Student: The target is small ribosomal subunit protein bS6 from Bacillota: MRKYETLFVLKPDLEKEAIEELVGKVKAVIEAAGEIEKVDEWGKRKLAYEIDKKYQEGFYVLVDFKAENSVLDALDHLYKINEQFIRSIVIKKEK

The starting antibody Fv, numbered sequentially along its heavy (HC) and light (LC) chains, is: VH: EVQLVQSGAEVKKPGASVKVSCKASGYTDTNYSIHWVRQAPGQGLEWIGGIYLLVDLSFYRRKFQGRVTMTADTSTSTVYMELSSLRSEDTAVYYCARAEGLSGDYLDYWGQGTLVTVSS VL: DVQVTQSPSSLSASVGDRVTITCRSSQSISSPYSGNGISWYLHKPGKAPQLLIYETSKLESGVPDRFSGSGSGTDFTLTISSLQPEDFATYYCQQRYSPEFTFGQGTKVEIK

Predicted starting complex, target first:
Amino acid sequence: MRKYETLFVLKPDLEKEAIEELVGKVKAVIEAAGEIEKVDEWGKRKLAYEIDKKYQEGFYVLVDFKAENSVLDALDHLYKINEQFIRSIVIKKEK
Amino acid sequence: EVQLVQSGAEVKKPGASVKVSCKASGYTDTNYSIHWVRQAPGQGLEWIGGIYLLVDLSFYRRKFQGRVTMTADTSTSTVYMELSSLRSEDTAVYYCARAEGLSGDYLDYWGQGTLVTVSS
Amino acid sequence: DVQVTQSPSSLSASVGDRVTITCRSSQSISSPYSGNGISWYLHKPGKAPQLLIYETSKLESGVPDRFSGSGSGTDFTLTISSLQPEDFATYYCQQRYSPEFTFGQGTKVEIK
């Protein structure tokens, strides 16, 4: 397994329960073929640039994980089909 | 080899602003953050804030909120820190330093430091 | 706010001595907001700080193996097994507690 980090941004107006459910979905996708190393909630922050021309804030969550390559495709799918994720990236770690 | 090169020393009056630059070289990706740390005479290291270039986010220590702004010019691989409403207590050596990735927990490369002197 | 406290604030030692510096944080490394460990830095006047140890116990590339780090929870230790002339400096521990980086107040290691 290789080390990765994913940063995803949720819509700014979500309630705590909805945030927990969405973070849980990300964790479940990773845990299907990987391991969570850390979940780091950065919280609600202003965006440097508007997302989709209508969001100026978002709720940022960073996840460090190890996974097989199949997890990357599954994360990409999750992020694309669920509009509550307004931005996302997955990056391979060098260390 | 990663290098961080900072702009030269500054002498300022109270109430002025200073803008210090930090130019990165030795790699081209933007998956890192730049943090500013200062050391006043006789004092320890004090984190001021950081900027995460890939996602263009900045965070500032609470005591500097409202007086500090960090910006980046990715075309020149340069980060700037501007500190306004300077006081004599802001006299310090200001360092920029790098953390790898979005989750970096430590500062692996440091600039040479920039002395900012605030005197009346 | 995270508080990171080093002990001692200063010490005097001779070349060849074993030196131990401790670091205590108000926030456990197991907290969901904490980074994956404590870092240690060496700082000499007129020079940039230098990373020695990351993630509590990992030695940065190019750092001599006389330096070691250990600890868990809120309590951490930097050890120099045999002090060398170039090791007289001020040492800082640091924890990331997102988004902040917090340094200890420093430990000055002086020649006896």

Tutor: Every structure and binding effect we discuss is computed, not measured.

Student: The first trial is HC Asp56→Gly, in CDR-H2, where the aspartate rests against target Ala48. Does the variant gain or lose affinity?

Tutor: Neither; predicted affinity is conserved. Glycine makes no lasting contact, so the contact with Ala48 probably contributes little. The parent sequence stays.

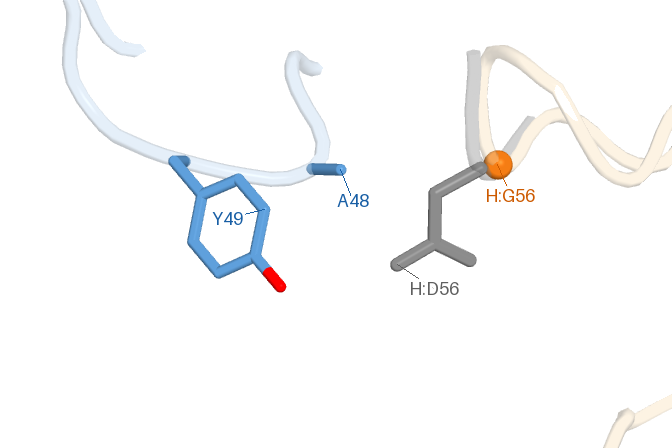
HC Asp56→Gly near target Ala48 and Tyr49, with the old side chain gray, the new residue orange and target residues blue. Here and below, any dashes link polar atoms that lie close in one sampled model; a bond that most other predictions lack is treated as absent in the text.

Student: LC Pro99, in CDR-L3, only grazes target Arg45. Is LC Pro99→Tyr a neutral mutation?

Tutor: Yes, it is predicted to be neutral. The ring lies against target Trp42 without evident benefit, and proline stays.

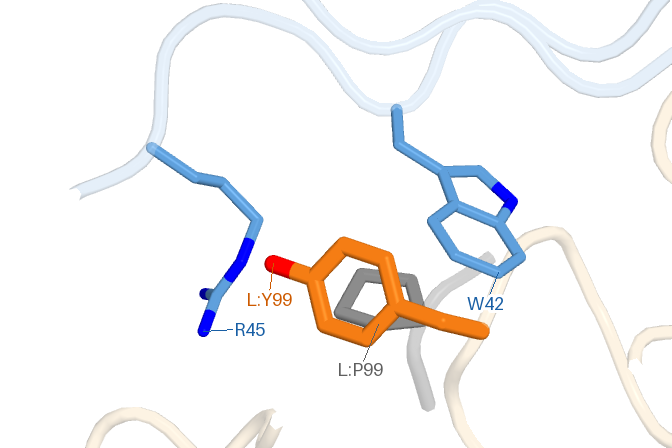
LC Pro99→Tyr with target Trp42 and Arg45.

Student: HC Val55 touches target Leu7, while HC Glu100, in CDR-H3, meets target Lys95 and sits near the like-charged Glu94. Can HC Val55→Glu with HC Glu100→Leu be regarded as beneficial?

Tutor: No, the pair is modelled as inconsequential and is not kept. HC Glu55 forms a salt bridge with target Arg87 and touches Ile89, while HC Leu100 has no stable partner. Nearby packing shifts, with HC Leu54 leaving target Ile91, so gains and losses may cancel.

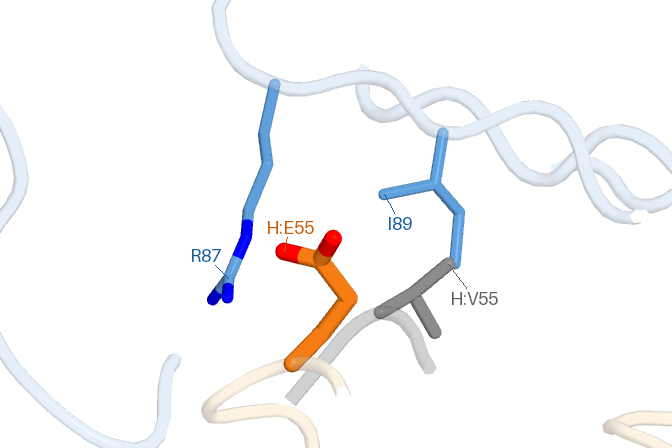
HC Val55→Glu with target Arg87 and Ile89, the old binder superimposed on the new pose.

Student: HC Ser103, in CDR-H3, hydrogen-bonds to target Glu5, Asp64 and Lys93, and its backbone also bonds to Glu5. Is HC Ser103→Asp worse at binding than the parent sequence?

Tutor: Yes, it is predicted to be worse, so serine stays. No reliable pose emerges, but a carboxylate would plausibly repel the two acids, and it cannot donate a hydrogen bond as the hydroxyl does.

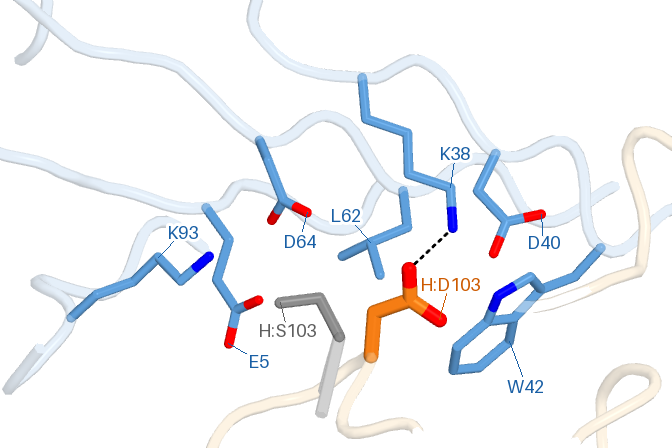
HC Ser103→Asp amid target residues including Glu5, Asp64 and Lys93.

Student: What's the verdict on LC Ser31→Asp with LC Pro99→Asp? The serine, in CDR-L1, has a backbone hydrogen bond to target Lys38, and the proline skims target Arg45.

Tutor: Unfavorable, with far weaker predicted binding; neither is kept. The binder cannot be placed with confidence, so no contacts explain the loss or single out either mutation. A nearby positive charge evidently does not guarantee that an acid helps.

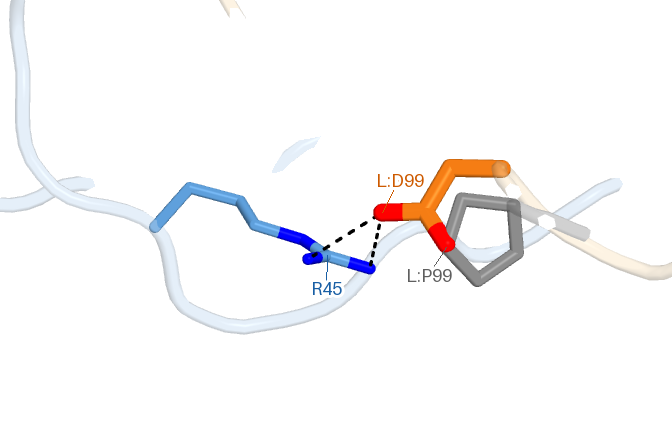
LC Pro99→Asp beside target Arg45.

Student: Next come LC Asn36→Tyr in CDR-L1 and LC Ser98→Gly in CDR-L3. The asparagine brushes target Lys38, and the serine hydrogen-bonds to target Asp40. Is affinity gained or lost?

Tutor: The variant gains predicted affinity and becomes the parent sequence. LC Tyr36 lies against target Lys38 and Asp64, hydrogen-bonding to the latter. LC Gly98 gives up the serine's bond and just grazes target Trp42 and Arg45, while LC Pro99 settles against Arg45. Tyrosine's reach or glycine's flexibility could be responsible; this trial cannot separate them.

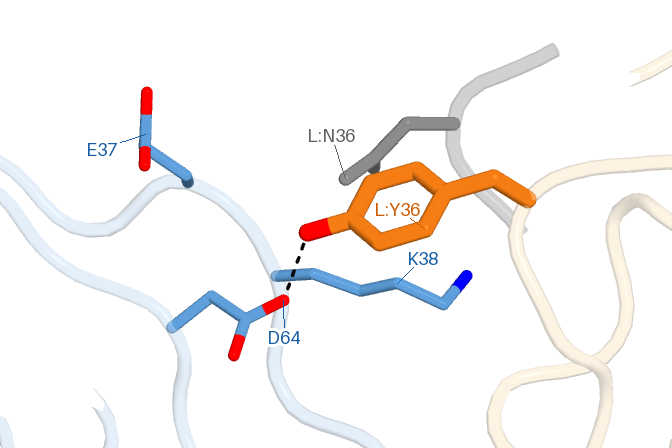
LC Asn36→Tyr with target Glu37, Lys38 and Asp64.

Student: LC Pro99 now rests on target Trp42 and Arg45. Is LC Pro99→Phe neutral for binding?

Tutor: No, it is computed to be detrimental and is dropped. Phenylalanine keeps only the Arg45 contact, and HC Leu102 loses target Leu7. Tyrosine is tolerated here in the starting design, so ring size alone is a poor explanation; the fit may be disturbed more widely in this background.

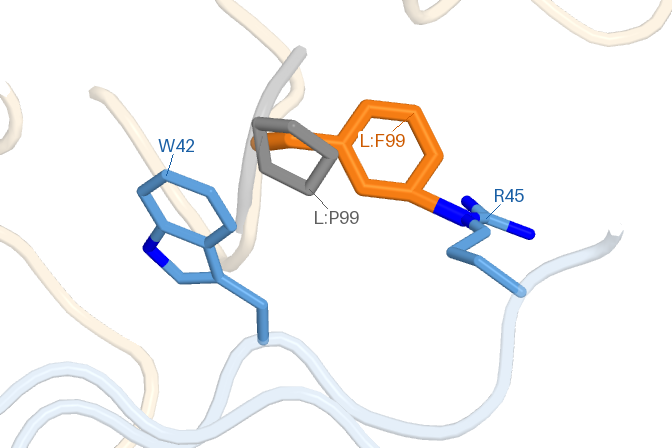
LC Pro99→Phe with target Trp42 and Arg45.

Student: LC Gly35, in CDR-L1, hardly reaches target Lys38. Can LC Gly35→Asp be considered beneficial?

Tutor: Yes, it is predicted to be beneficial, and it joins the parent sequence. The aspartate makes no persistent target contact, so the contacts leave this gain unexplained.

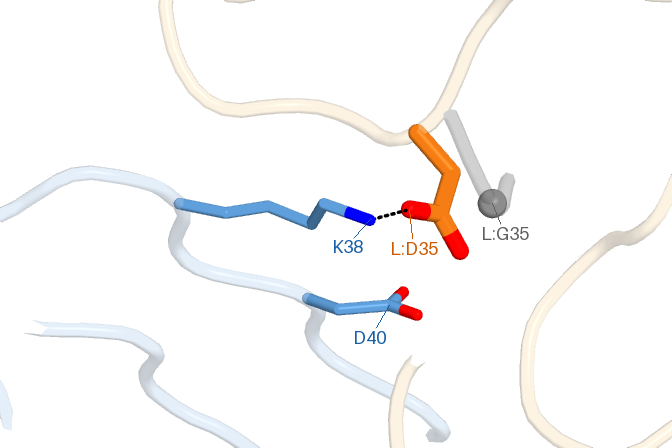
LC Gly35→Asp near target Lys38 and Asp40.

Student: LC Pro99→Gly removes the ring lying against target Trp42 and Arg45. Does this variant bind worse?

Tutor: No, the two are comparable in the predictions, and the parent sequence is unchanged. Glycine only brushes target Asp40 and Trp42. Elsewhere, HC Tyr60 gains a backbone hydrogen bond to target Arg45, HC Leu102 reaches target Trp42, and HC Asp105 forms a salt bridge with target Lys38. These may offset the lost packing.

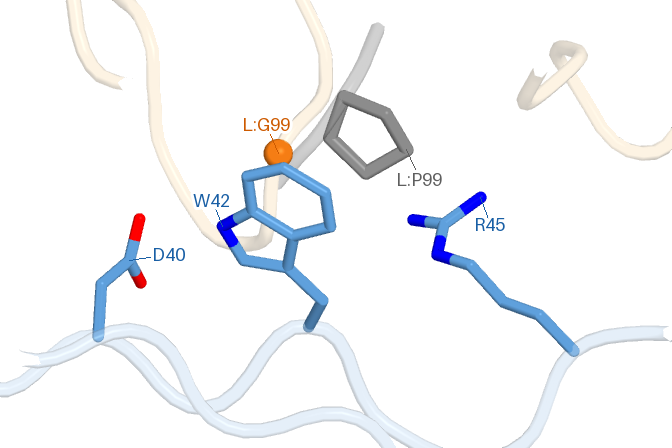
LC Pro99→Gly with target Asp40, Trp42 and Arg45.

Student: What's the verdict on HC Gly101→Tyr with HC Leu102→Tyr, in CDR-H3? The glycine grazes target Glu5. The leucine nestles among target Glu5, Leu7, Leu62 and Ile91, with a backbone hydrogen bond to Glu5.

Tutor: Unfavorable, with weaker binding expected, so both are discarded. HC Tyr101 meets target Lys93 and hydrogen-bonds to the Glu94 backbone. HC Tyr102 keeps its backbone bond but packs only against target Ile91, and HC Glu100 comes near the like-charged target Glu94. Losing leucine's hydrophobic fit is a plausible cause, though neither mutation is tested alone.

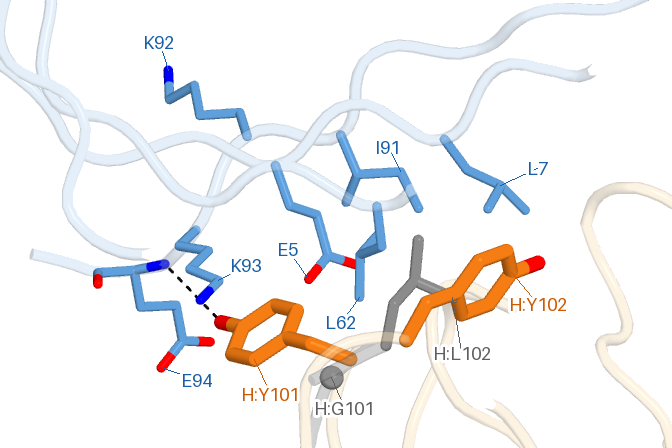
HC Gly101→Tyr and HC Leu102→Tyr with target residues including Glu5, Leu7, Leu62, Ile91 and Lys93.

Student: Now HC Gly101→Asn is paired with LC Pro99→Gly. The old glycine skims target Glu5, and the proline sits on target Trp42 and Arg45. Does affinity rise or fall?

Tutor: Predicted affinity rises, and both mutations are carried forward. HC Asn101 leans on target Lys93, and LC Gly99 makes a backbone hydrogen bond to target Asp40. The HC Tyr60, Leu102 and Asp105 contacts seen with LC Gly99 alone return, though HC Val55 and Phe59 lose some packing. Since LC Gly99 alone is neutral, the asparagine seems to tip the balance, perhaps in cooperation with it.

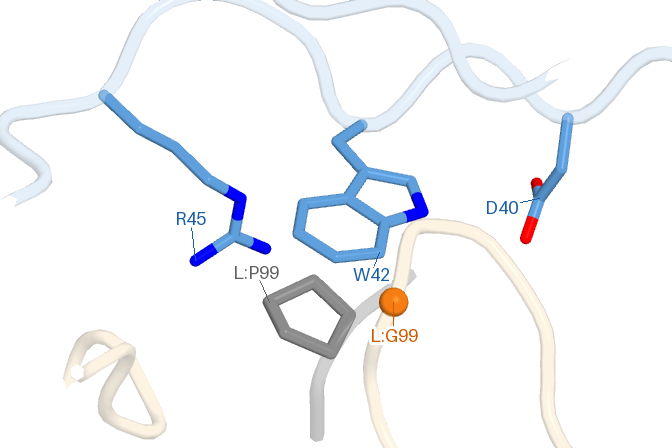
LC Pro99→Gly in the paired variant, with target Asp40, Trp42 and Arg45.

Student: HC Leu54 contacts target Ile91, and HC Asn101 contacts target Lys93. Is HC Leu54→Ile with HC Asn101→Gly neutral?

Tutor: No, it is modelled as detrimental and is not kept. HC Ile54 has no steady partner, HC Gly101 merely brushes target Glu5, and HC Ser103 loses its hydrogen bond to target Lys93. Isoleucine's different branching and the missing side chain at HC 101 may both contribute.

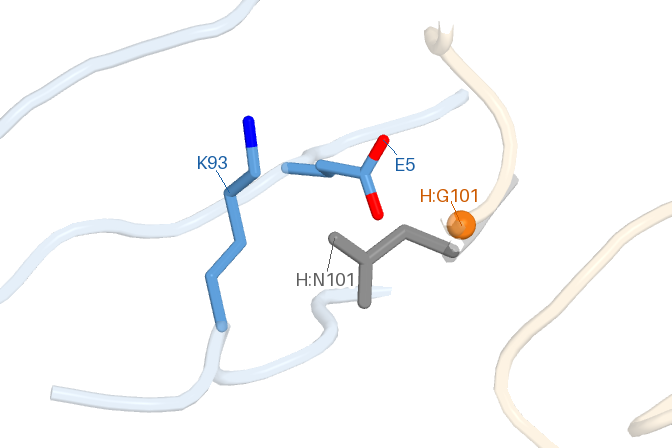
HC Asn101→Gly with target Glu5 and Lys93.

Student: Can HC Asn101→Tyr, at that same contact with target Lys93, be regarded as beneficial?

Tutor: No, it is predicted to be inconsequential, so asparagine stays. Tyrosine keeps the Lys93 contact and bonds to the target Glu94 backbone. LC Tyr36 gains contacts too, but HC Tyr60 loses its bond to target Arg45. Either side chain seems adequate for reaching Lys93, which casts more suspicion on HC Tyr102 in the earlier double tyrosine variant.

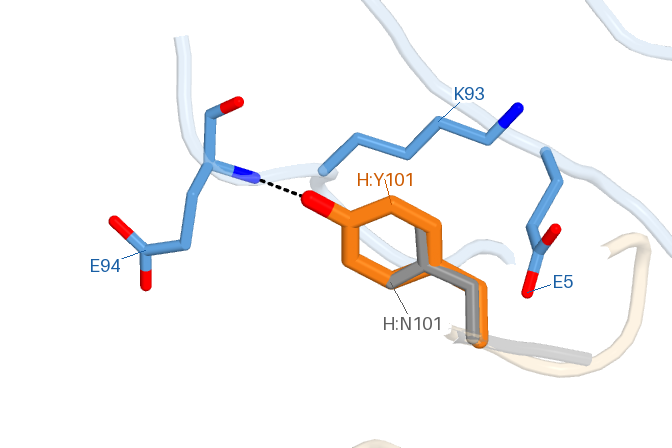
HC Asn101→Tyr with target Glu5, Lys93 and Glu94.

Student: HC Tyr52, in CDR-H2, lies against target Ile91. Is HC Tyr52→Asp worse than the parent sequence?

Tutor: Yes, predicted binding is worse, and tyrosine stays. Aspartate holds no contact, and although HC Asn31 and Val55 pick up new ones, they apparently cannot replace an aromatic ring covering a hydrophobic side chain.

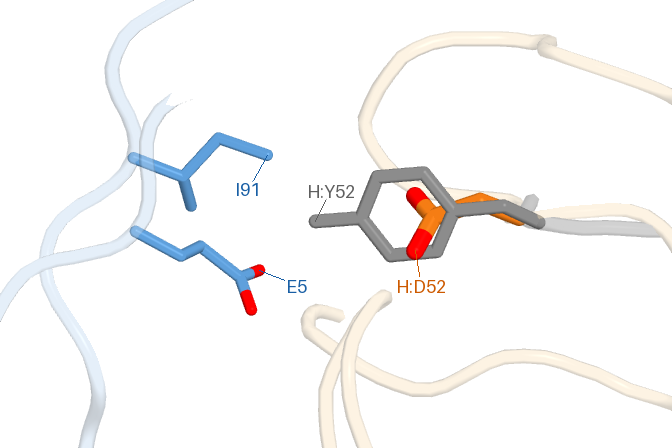
HC Tyr52→Asp with target Glu5 and Ile91.

Student: What's the verdict on HC Leu57→Glu with LC Gly98→Ser? The leucine, in CDR-H2, lightly touches target Leu7, and the glycine now makes backbone hydrogen bonds to target Asp40 and Arg45.

Tutor: Unfavorable, with weaker computed binding, so neither is retained. HC Glu57 forms a salt bridge with target Arg87. LC Ser98 keeps the Arg45 bond but trades target Asp40 for the Glu41 backbone, while LC Gly99 and HC Tyr60 lose their backbone bonds. Disrupting that network may outweigh the salt bridge, though either mutation could be responsible.

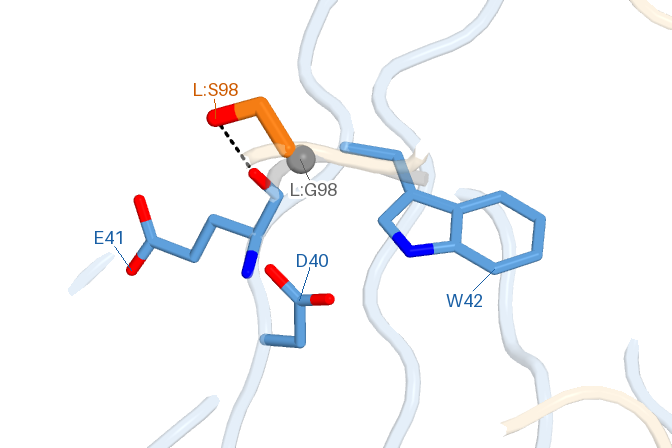
LC Gly98→Ser with target Asp40, Glu41 and Trp42.

Student: HC Val55 just reaches target Ile89. Does HC Val55→Ile gain or lose affinity?

Tutor: Neither; modelled affinity is conserved, and valine stays. Isoleucine sits more fully against Ile89 and LC Tyr36 gains contacts, but HC Tyr60 loses its bond to target Arg45, possibly an even trade.

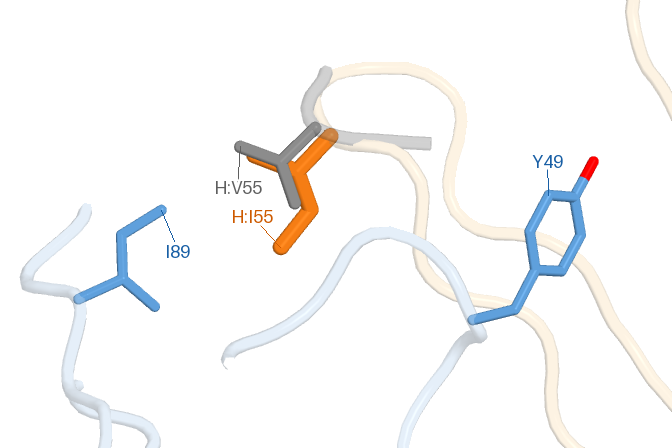
HC Val55→Ile with target Tyr49 and Ile89.

Student: Which design ranks best overall?

Tutor: The one carrying HC Gly101→Asn with LC Gly35→Asp, Asn36→Tyr, Ser98→Gly and Pro99→Gly. It is predicted to bind far better than the start, with moderate confidence in its interface. Its sequence is: VH: EVQLVQSGAEVKKPGASVKVSCKASGYTDTNYSIHWVRQAPGQGLEWIGGIYLLVDLSFYRRKFQGRVTMTADTSTSTVYMELSSLRSEDTAVYYCARAENLSGDYLDYWGQGTLVTVSS VL: DVQVTQSPSSLSASVGDRVTITCRSSQSISSPYSDYGISWYLHKPGKAPQLLIYETSKLESGVPDRFSGSGSGTDFTLTISSLQPEDFATYYCQQRYGGEFTFGQGTKVEIK

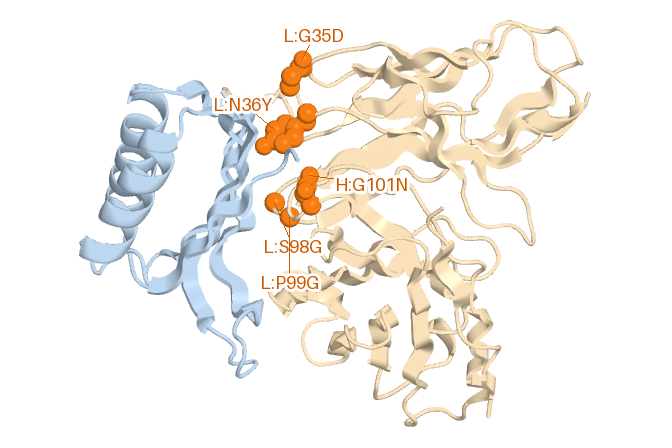
The whole final complex, with the target pale blue, the binder pale orange and side chains that differ from the start as orange spheres.

Student: What does this target want from a binder?

Tutor: In CDR-H3, the predictions favor leucine at HC 102 against target Leu7, Trp42 and Leu62, and a small hydroxyl at HC 103 among target Glu5, Asp64 and Lys93. Asparagine or tyrosine at HC 101 reaches target Lys93, and HC Asp105 pairs with target Lys38. In CDR-H2, they favor HC Tyr52 and Leu54 covering target Ile91.

On the light chain, they favor glycines at 98 and 99, with backbone bonds to target Asp40 and, from 98, Arg45. LC Asp35 and Tyr36 also belong to the favored design, though neither holds a steady contact in its final model.

They argue against aspartate at HC 52 or 103, phenylalanine at LC 99, paired aspartates at LC 31 and 99, and probably a bulky ring at HC 102. Neither variant with a salt bridge to target Arg87 improves predicted binding, so preserving hydrophobic packing and backbone hydrogen bonds looks more useful than adding that charge pair.